The target was Topoisomerase I damage affected protein 2 from Triparma. Its binding site centred on an acidic helix with an exposed phenylalanine, bordered by the N-terminal loop, the end of a second helix and a beta strand. The binder was a nanobody (VHH) of 120 residues. All structures and binding changes described here were computed, and none was measured.

Target sequence: MPPSSSAPDNSSCYNFPALIDFAESVIQDSIVNTLEGKEYDDKRVSTQTNSINSDISKQLSASCPNFKYLVSTLIVKTSEDKPANIVQSVGGTWTEGCDGVVDLTWESESMSCVVTVIGVLQ

Starting nanobody: QVKLQQSGGGLVQPGGSLRLSCAASESISGPYSMGWYRQAPGNQRELVATISKEGVAAYADSVKGRFTISRDNAKNTVYLQMNNLEPGDTAVYYCNLNKRLGGNRLRRYWGQGTQVTVSS

Co-folded model of the target and the binder:
């Protein structure tokens, strides 16, 4: 039998840039599951951000345990006359081609959510 | 508007195999990623696998080694080969396409779903 392509399927676990599509799906799912259909609420945002951070790191670690993951979630209250003007940059010293960063912005009528995931190969 | 048409699925015994297909109505060689999700009754829809336009696959831990995602860009189709199926794999499977918009936003498209049932 010829070698299966399933063996190279773990290539995303050796460099974070190859994992980005998977990470984006995990991020989007976590934001939607936590925030969709809800209004911004000062009493809930701390719990919501913690839940998103925990959910993403747990899922990514289970699928690709070769990385340390840093997850940051920002929720900003918005409205029609107060849209979010967020500029975020992430910097650091890391190993090009192995480590990386991905972020995703999600918006609703009452809030904007930006999630950043940094993956550092262990 | 992208439309996703799924095929495959059905009833199979434990240890069996199935192949799911998902054809897109437009070229998938653009700024897209493709994937598969599944949803068992009473559960949230869960990510199973993704594949980049370059063909790099990633899998949820629960299916690693048993499932293989692949794509044929000429046919605008993504596949999920499911081997060594277990009763816990019973679910409705959904094809997913993520279109990257400007910046860091995604727009999501879904296929109609296909039932996979693993039962003796």

Residues are numbered sequentially along each chain, without an antibody numbering scheme. In the starting model, binder Leu47, Thr50 and Ala58 gathered around target Phe22, while binder Arg100 and Arg108 paired with acidic residues on the same helix. CDR2 reached the target's N-terminal loop and second helix, and CDR3 ran alongside its strand. A script chose the mutations, and each variant was built on and compared with the best design so far, called the parent sequence.

The short version for Lys99Leu with Asn104Gly: far worse predicted binding. Both positions lay in CDR3. Binder Lys99 had no consistent contact with the target, whereas Asn104 rested against target Asp103 and shared a main-chain hydrogen bond with target Thr105. The variant could not be placed reliably on the target, so its new contacts were unknown and neither mutation could be singled out. The parent sequence was retained.

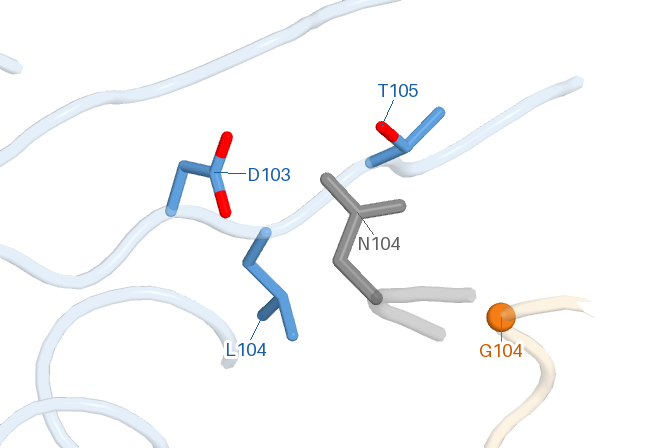
Asn104Gly is overlaid on the parent pose, with the old side chain in gray, the new residue in orange and target Asp103, Leu104 and Thr105 in blue. Each close-up shows one of several predicted models, with close polar atoms joined by dashes; the description keeps to bonds found in a majority of the models.

After Ala57Pro and Asn104Gly, the nanobody was predicted to bind much more loosely, and the pair was discarded. Binder Ala57, in CDR2, had used its backbone to hydrogen-bond to target Ser12. Proline lacks an amide hydrogen and restricts the backbone, so it may have disturbed this stretch. With no dependable model of the complex and a simultaneous change in CDR3, that remained a guess.

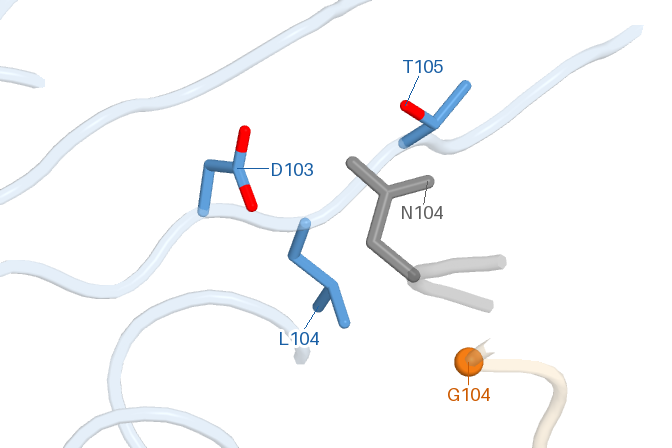
Asn104Gly is superimposed on the parent pose beside target Asp103, Leu104 and Thr105.

The Val56Thr and Tyr59Gly variant was dropped, with far weaker computed binding. In the parent's CDR2, Val56 touched target Ala18, and the backbone of Tyr59 hydrogen-bonded to target Ser63. No convincing bound arrangement emerged for the variant. Threonine added polarity at a small hydrophobic contact, while glycine removed an aromatic ring and freed the backbone, and either could have contributed.

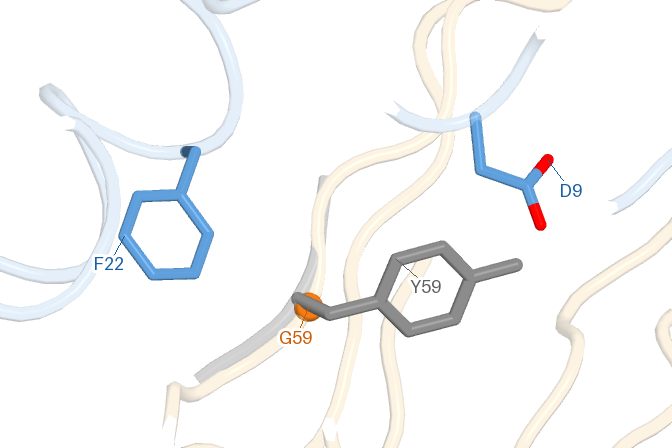
Tyr59Gly is laid onto the parent pose near target Asp9 and Phe22.

For Ala57Pro alone, the verdict was far worse predicted binding, and the parent sequence stood. Where alanine had offered a backbone hydrogen bond to target Ser12, the proline variant had no trustworthy placement at all. This mutation was therefore enough to cause a large loss without any change in CDR3, probably because its ring did not suit the local backbone of CDR2.

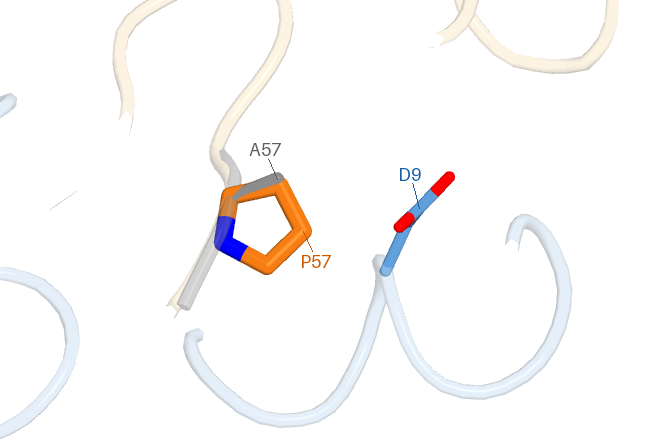
Ala57Pro is shown on the parent pose with target Asp9.

After Ile51Val and Tyr59Trp, modelled binding was much looser, and neither was kept. Binder Ile51, in CDR2, had only grazed target Asp21. The bond from binder Tyr59 to target Ser63 used the binder's backbone, which tryptophan could in principle also supply, so the old contacts did not explain the loss. The new geometry was uncertain, although a bulkier ring or altered packing within the nanobody might have been responsible.

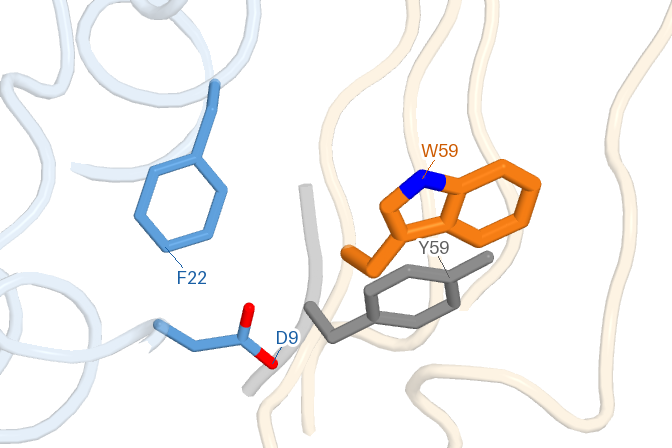
Tyr59Trp appears with target Asp9 and Phe22.

The Arg100His and Leu106Val variant was rejected, as it was predicted to bind far worse. In CDR3, Arg100 had formed salt bridges with target Asp21 and Glu24, and Leu106 had nestled between target Glu24 and Leu104, spanning helix and strand. Histidine is shorter than arginine and mostly neutral, and valine has less reach than leucine. Both plausibly weakened the hold of CDR3, though the model was too uncertain to show how.

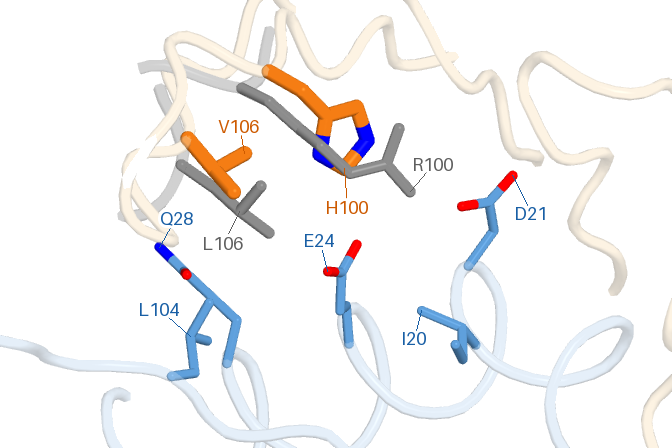
Leu106Val and Arg100His are overlaid on the parent pose among target Ile20, Asp21, Glu24, Gln28 and Leu104.

In brief, Asn104Phe with Leu106Asn gave far poorer computed binding and was set aside. The pair put a large hydrophobic ring where the binder had met target Asp103, and a polar amide where it had leaned on target Glu24 and Leu104. Each looked like a chemical mismatch, but no credible complex was obtained, and their effects could not be separated.

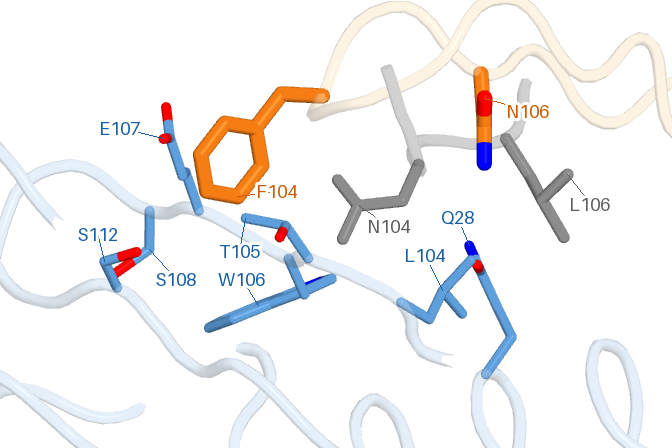
Asn104Phe and Leu106Asn are placed on the parent pose near target residues including Gln28, Leu104, Thr105, Trp106 and Glu107.

After Glu54Gly and Asn104Gly, the binder was expected to hold on far more weakly, so the parent sequence stayed. Binder Glu54, in CDR2, had no lasting partner on the target, while Asn104 had lain against target Asp103 and Thr105. The variant found no well-defined position. Adding glycine to both loops may have made them too flexible, but the contacts alone gave no clear answer.

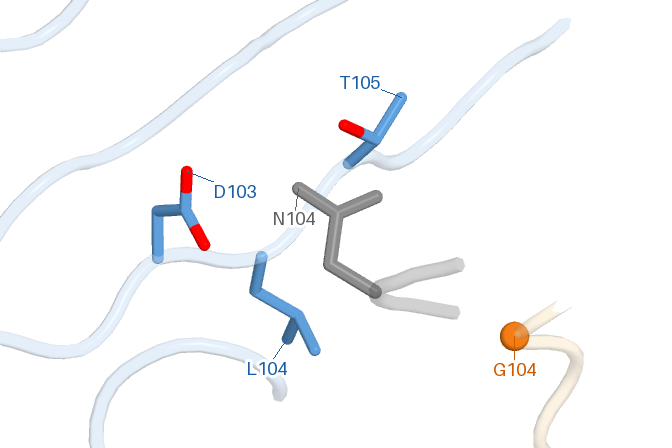
Asn104Gly is drawn on the parent pose next to target Asp103, Leu104 and Thr105.

The Thr50Trp and Arg100His variant was discarded for much worse predicted binding. Binder Thr50, in CDR2, sat directly against target Phe22, where there may have been too little room for tryptophan. Histidine also removed the arginine that had paired with target Asp21 and Glu24. Crowding, lost charge or both could have accounted for the result, as the new contacts could not be read with confidence.

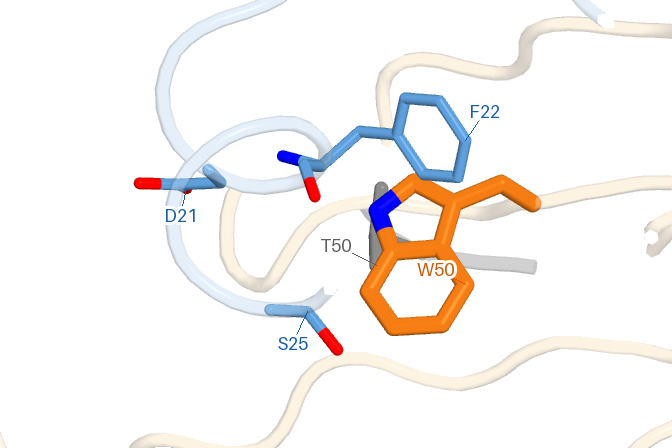
Thr50Trp is shown with target Asp21, Phe22 and Ser25.

The upshot for Tyr59Phe with Arg108Val was far weaker modelled binding, and neither went forward. Binder Arg108, in CDR3, had lain along target Gln28 and formed a salt bridge with target Asp29, a role for which valine had neither the length nor the charge. Binder position 59 lost only its hydroxyl. The arginine was the more obvious suspect, but the variant gave no reliable complex to support that reading.

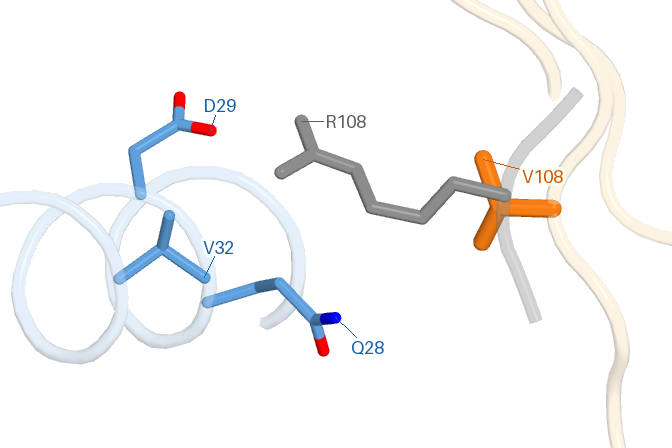
Arg108Val is superimposed on the parent pose by target Gln28, Asp29 and Val32.

After Arg100His and Arg108Tyr, predicted binding fell sharply, and the variant was abandoned. These binder arginines had engaged target Asp21, Glu24 and Asp29, and their replacements left the nanobody without a settled placement. Losing positive charge opposite an acidic helix was a reasonable explanation, although neither mutation was tested alone.

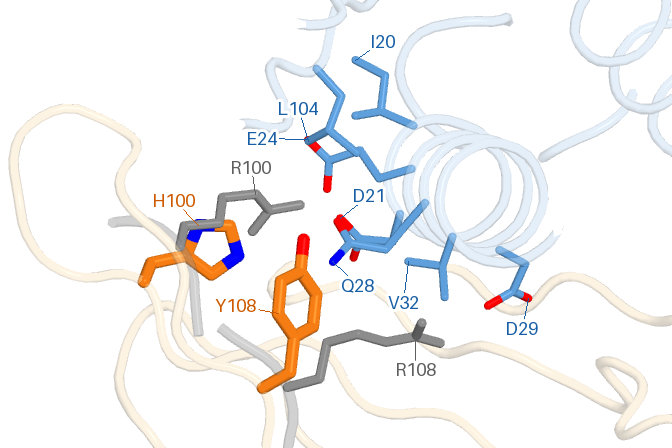
Arg108Tyr and Arg100His are laid onto the parent pose facing target residues including Asp21, Glu24, Gln28 and Asp29.

The Ile51Val and Tyr59Phe variant was dropped, with computed binding far below that of the parent sequence. Both mutations were conservative, yet the bound orientation became uncertain. Neither the faint touch of binder Ile51 on target Asp21 nor the backbone bond from binder Tyr59 to target Ser63 explained so large an effect.

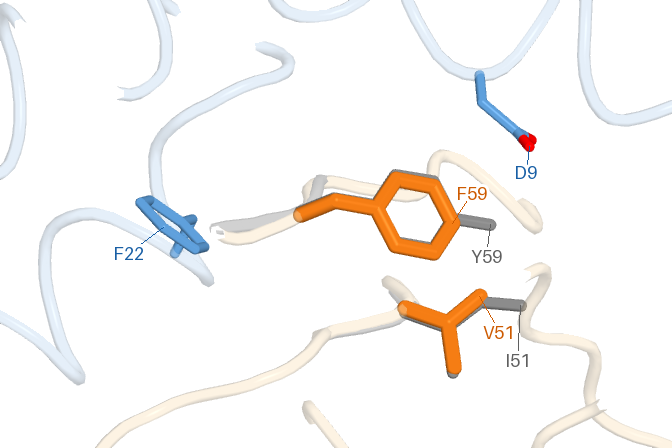
Tyr59Phe and Ile51Val are overlaid on the parent pose with target Asp9 and Phe22.

The short version for Ala58Val: better predicted binding, making this the new parent sequence. Alanine at this CDR2 position had touched target Phe22, and valine kept that contact while also reaching target Leu19. Its extra methyl groups probably filled spare room against the hydrophobic part of the helix. As the only mutation in the variant, it could be credited with the gain.

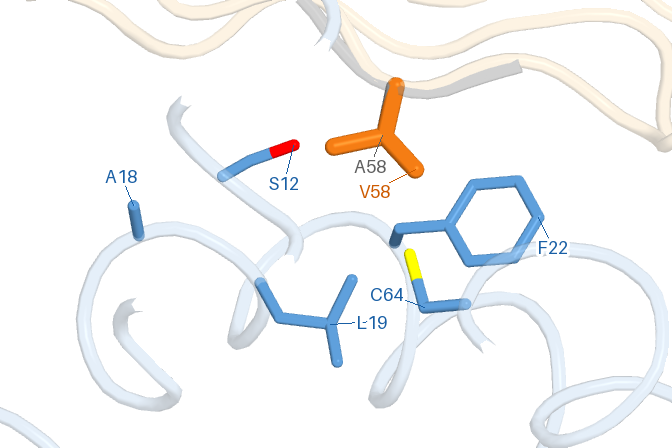
Ala58Val is shown among target Ser12, Ala18, Leu19, Phe22 and Cys64.

After Ala57Pro and Asn104Gly were added to the Val58 parent, the nanobody was predicted to bind far more loosely, and both were rejected. In this parent, binder Ala57 only brushed target Ser12, while Asn104 had a hydrogen bond to target Asp103 on top of its earlier contacts. The variant could not be positioned with any certainty. Since there was no steady bond to target Ser12 to lose, the harm from proline may have had more to do with the shape of CDR2.

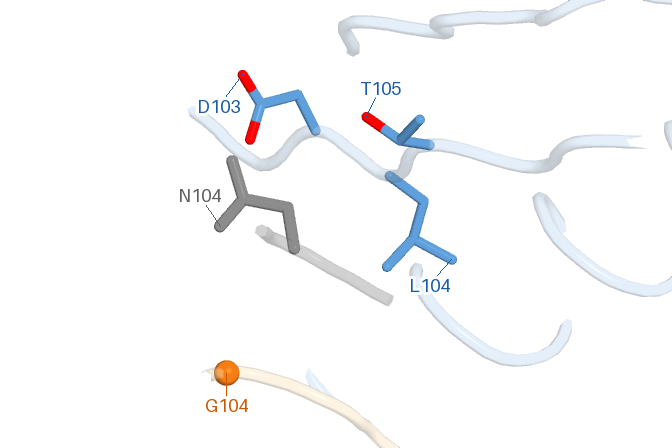
Asn104Gly is set onto the parent pose alongside target Asp103, Leu104 and Thr105.

The Val56Phe and Asn104Gly variant was a keeper, predicted to bind better, and it became the parent sequence. Binder Val56 had scarcely reached target Ser12 and Ala18, whereas the larger phenylalanine settled against both. Binder Gly104 gave up the contacts with target Asp103 but preserved the main-chain hydrogen bond to target Thr105, which needed no side chain. Elsewhere, binder Ala57 regained its backbone bond to target Ser12, binder Tyr59 met target Asn10, and binder Lys64 hydrogen-bonded to the backbone of target Ala62.

These gains clustered around CDR2, suggesting that the ring helped seat that loop, though neither mutation was isolated. The result did show that Gly104 could be tolerated, so the earlier losses involving it may have depended on the accompanying mutations.

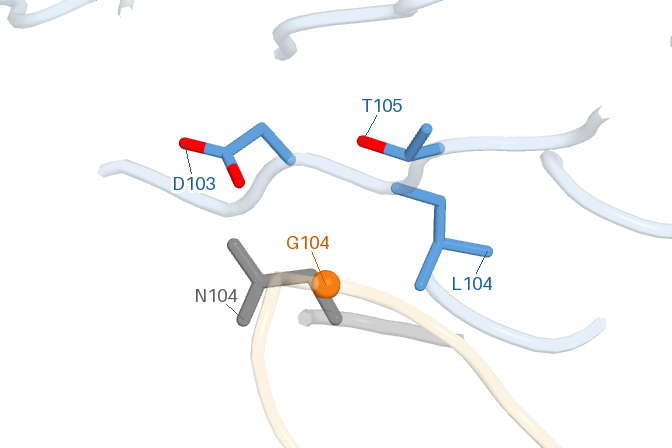
Asn104Gly appears beside target Asp103, Leu104 and Thr105.

For Gly103Ala, the verdict was worse predicted binding, and glycine was retained. The backbone of binder Gly103, in CDR3, had hydrogen-bonded to target Thr105, but alanine made only glancing contact there. CDR2 changed as well: binder Phe56 traded target Ser12 for Cys13, binder Ala57 lost its bond to target Ser12, and contact with target Asn10 passed from binder Tyr59 to Val58. Glycine can adopt backbone angles that are unfavorable for alanine, so the added methyl may have reshaped the turn and shifted the nanobody.

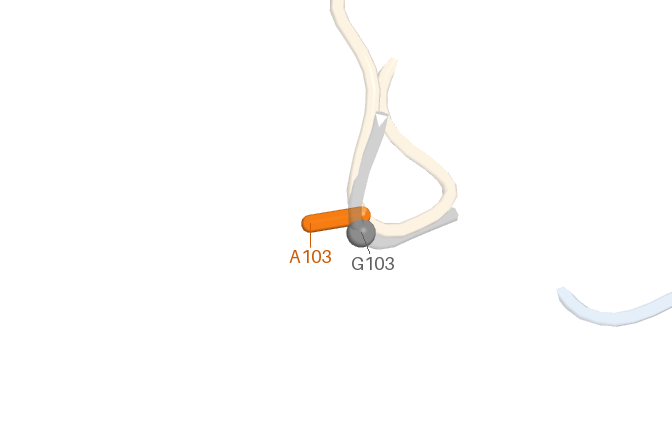
Gly103Ala is shown with no target residue close enough to be drawn.

The best design overall carried Val56Phe, Ala58Val and Asn104Gly. It was predicted to bind far better than the starting nanobody, and its interface was modelled with confidence.

Final nanobody: QVKLQQSGGGLVQPGGSLRLSCAASESISGPYSMGWYRQAPGNQRELVATISKEGFAVYADSVKGRFTISRDNAKNTVYLQMNNLEPGDTAVYYCNLNKRLGGGRLRRYWGQGTQVTVSS

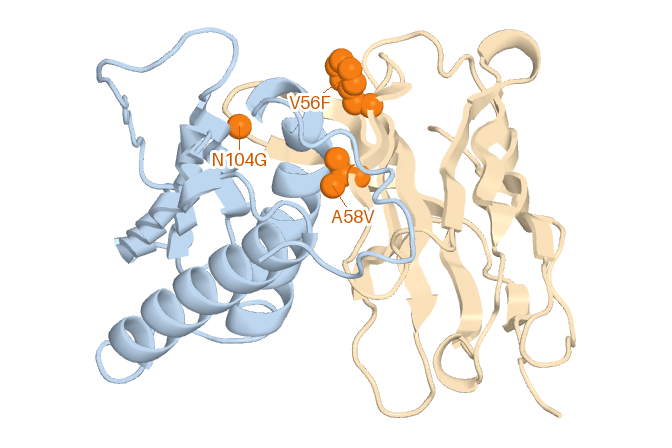
The whole final complex is shown with the target in pale blue, the binder in pale orange and the side chains that differ from the start as orange spheres.

Taken together, the predictions favored a binder with snug hydrophobic packing on the central helix. Binder Leu47, Thr50 and Val58 surrounded target Phe22, with the small branched side chain at 58 also covering target Leu19. An aromatic residue at binder position 56, introduced together with Gly104, covered target Ser12 and Ala18. Nearby, binder Tyr59 lay against target Asn10 and Ser11 in the final model, and framework Lys64 formed a salt bridge with target Asp9.

The favored designs also kept long, positive side chains in CDR3: Arg100 for target Asp21 and Glu24, Arg108 for target Asp29, and Arg105 for target Glu107. Binder Leu106 bridged helix and strand, binder Gly103 and Gly104 presented their backbones to target Thr105, and binder Tyr37 and Asn98, never varied, hydrogen-bonded to target Asp29 and Ser25 respectively. The clearest things to avoid in the binder were proline at 57 and alanine at 103, each unfavorable alone. On the less direct evidence of paired mutations, the predictions also argued against tryptophan at 50, shortening Ile51, and replacing Tyr59, Arg100, Leu106 or Arg108.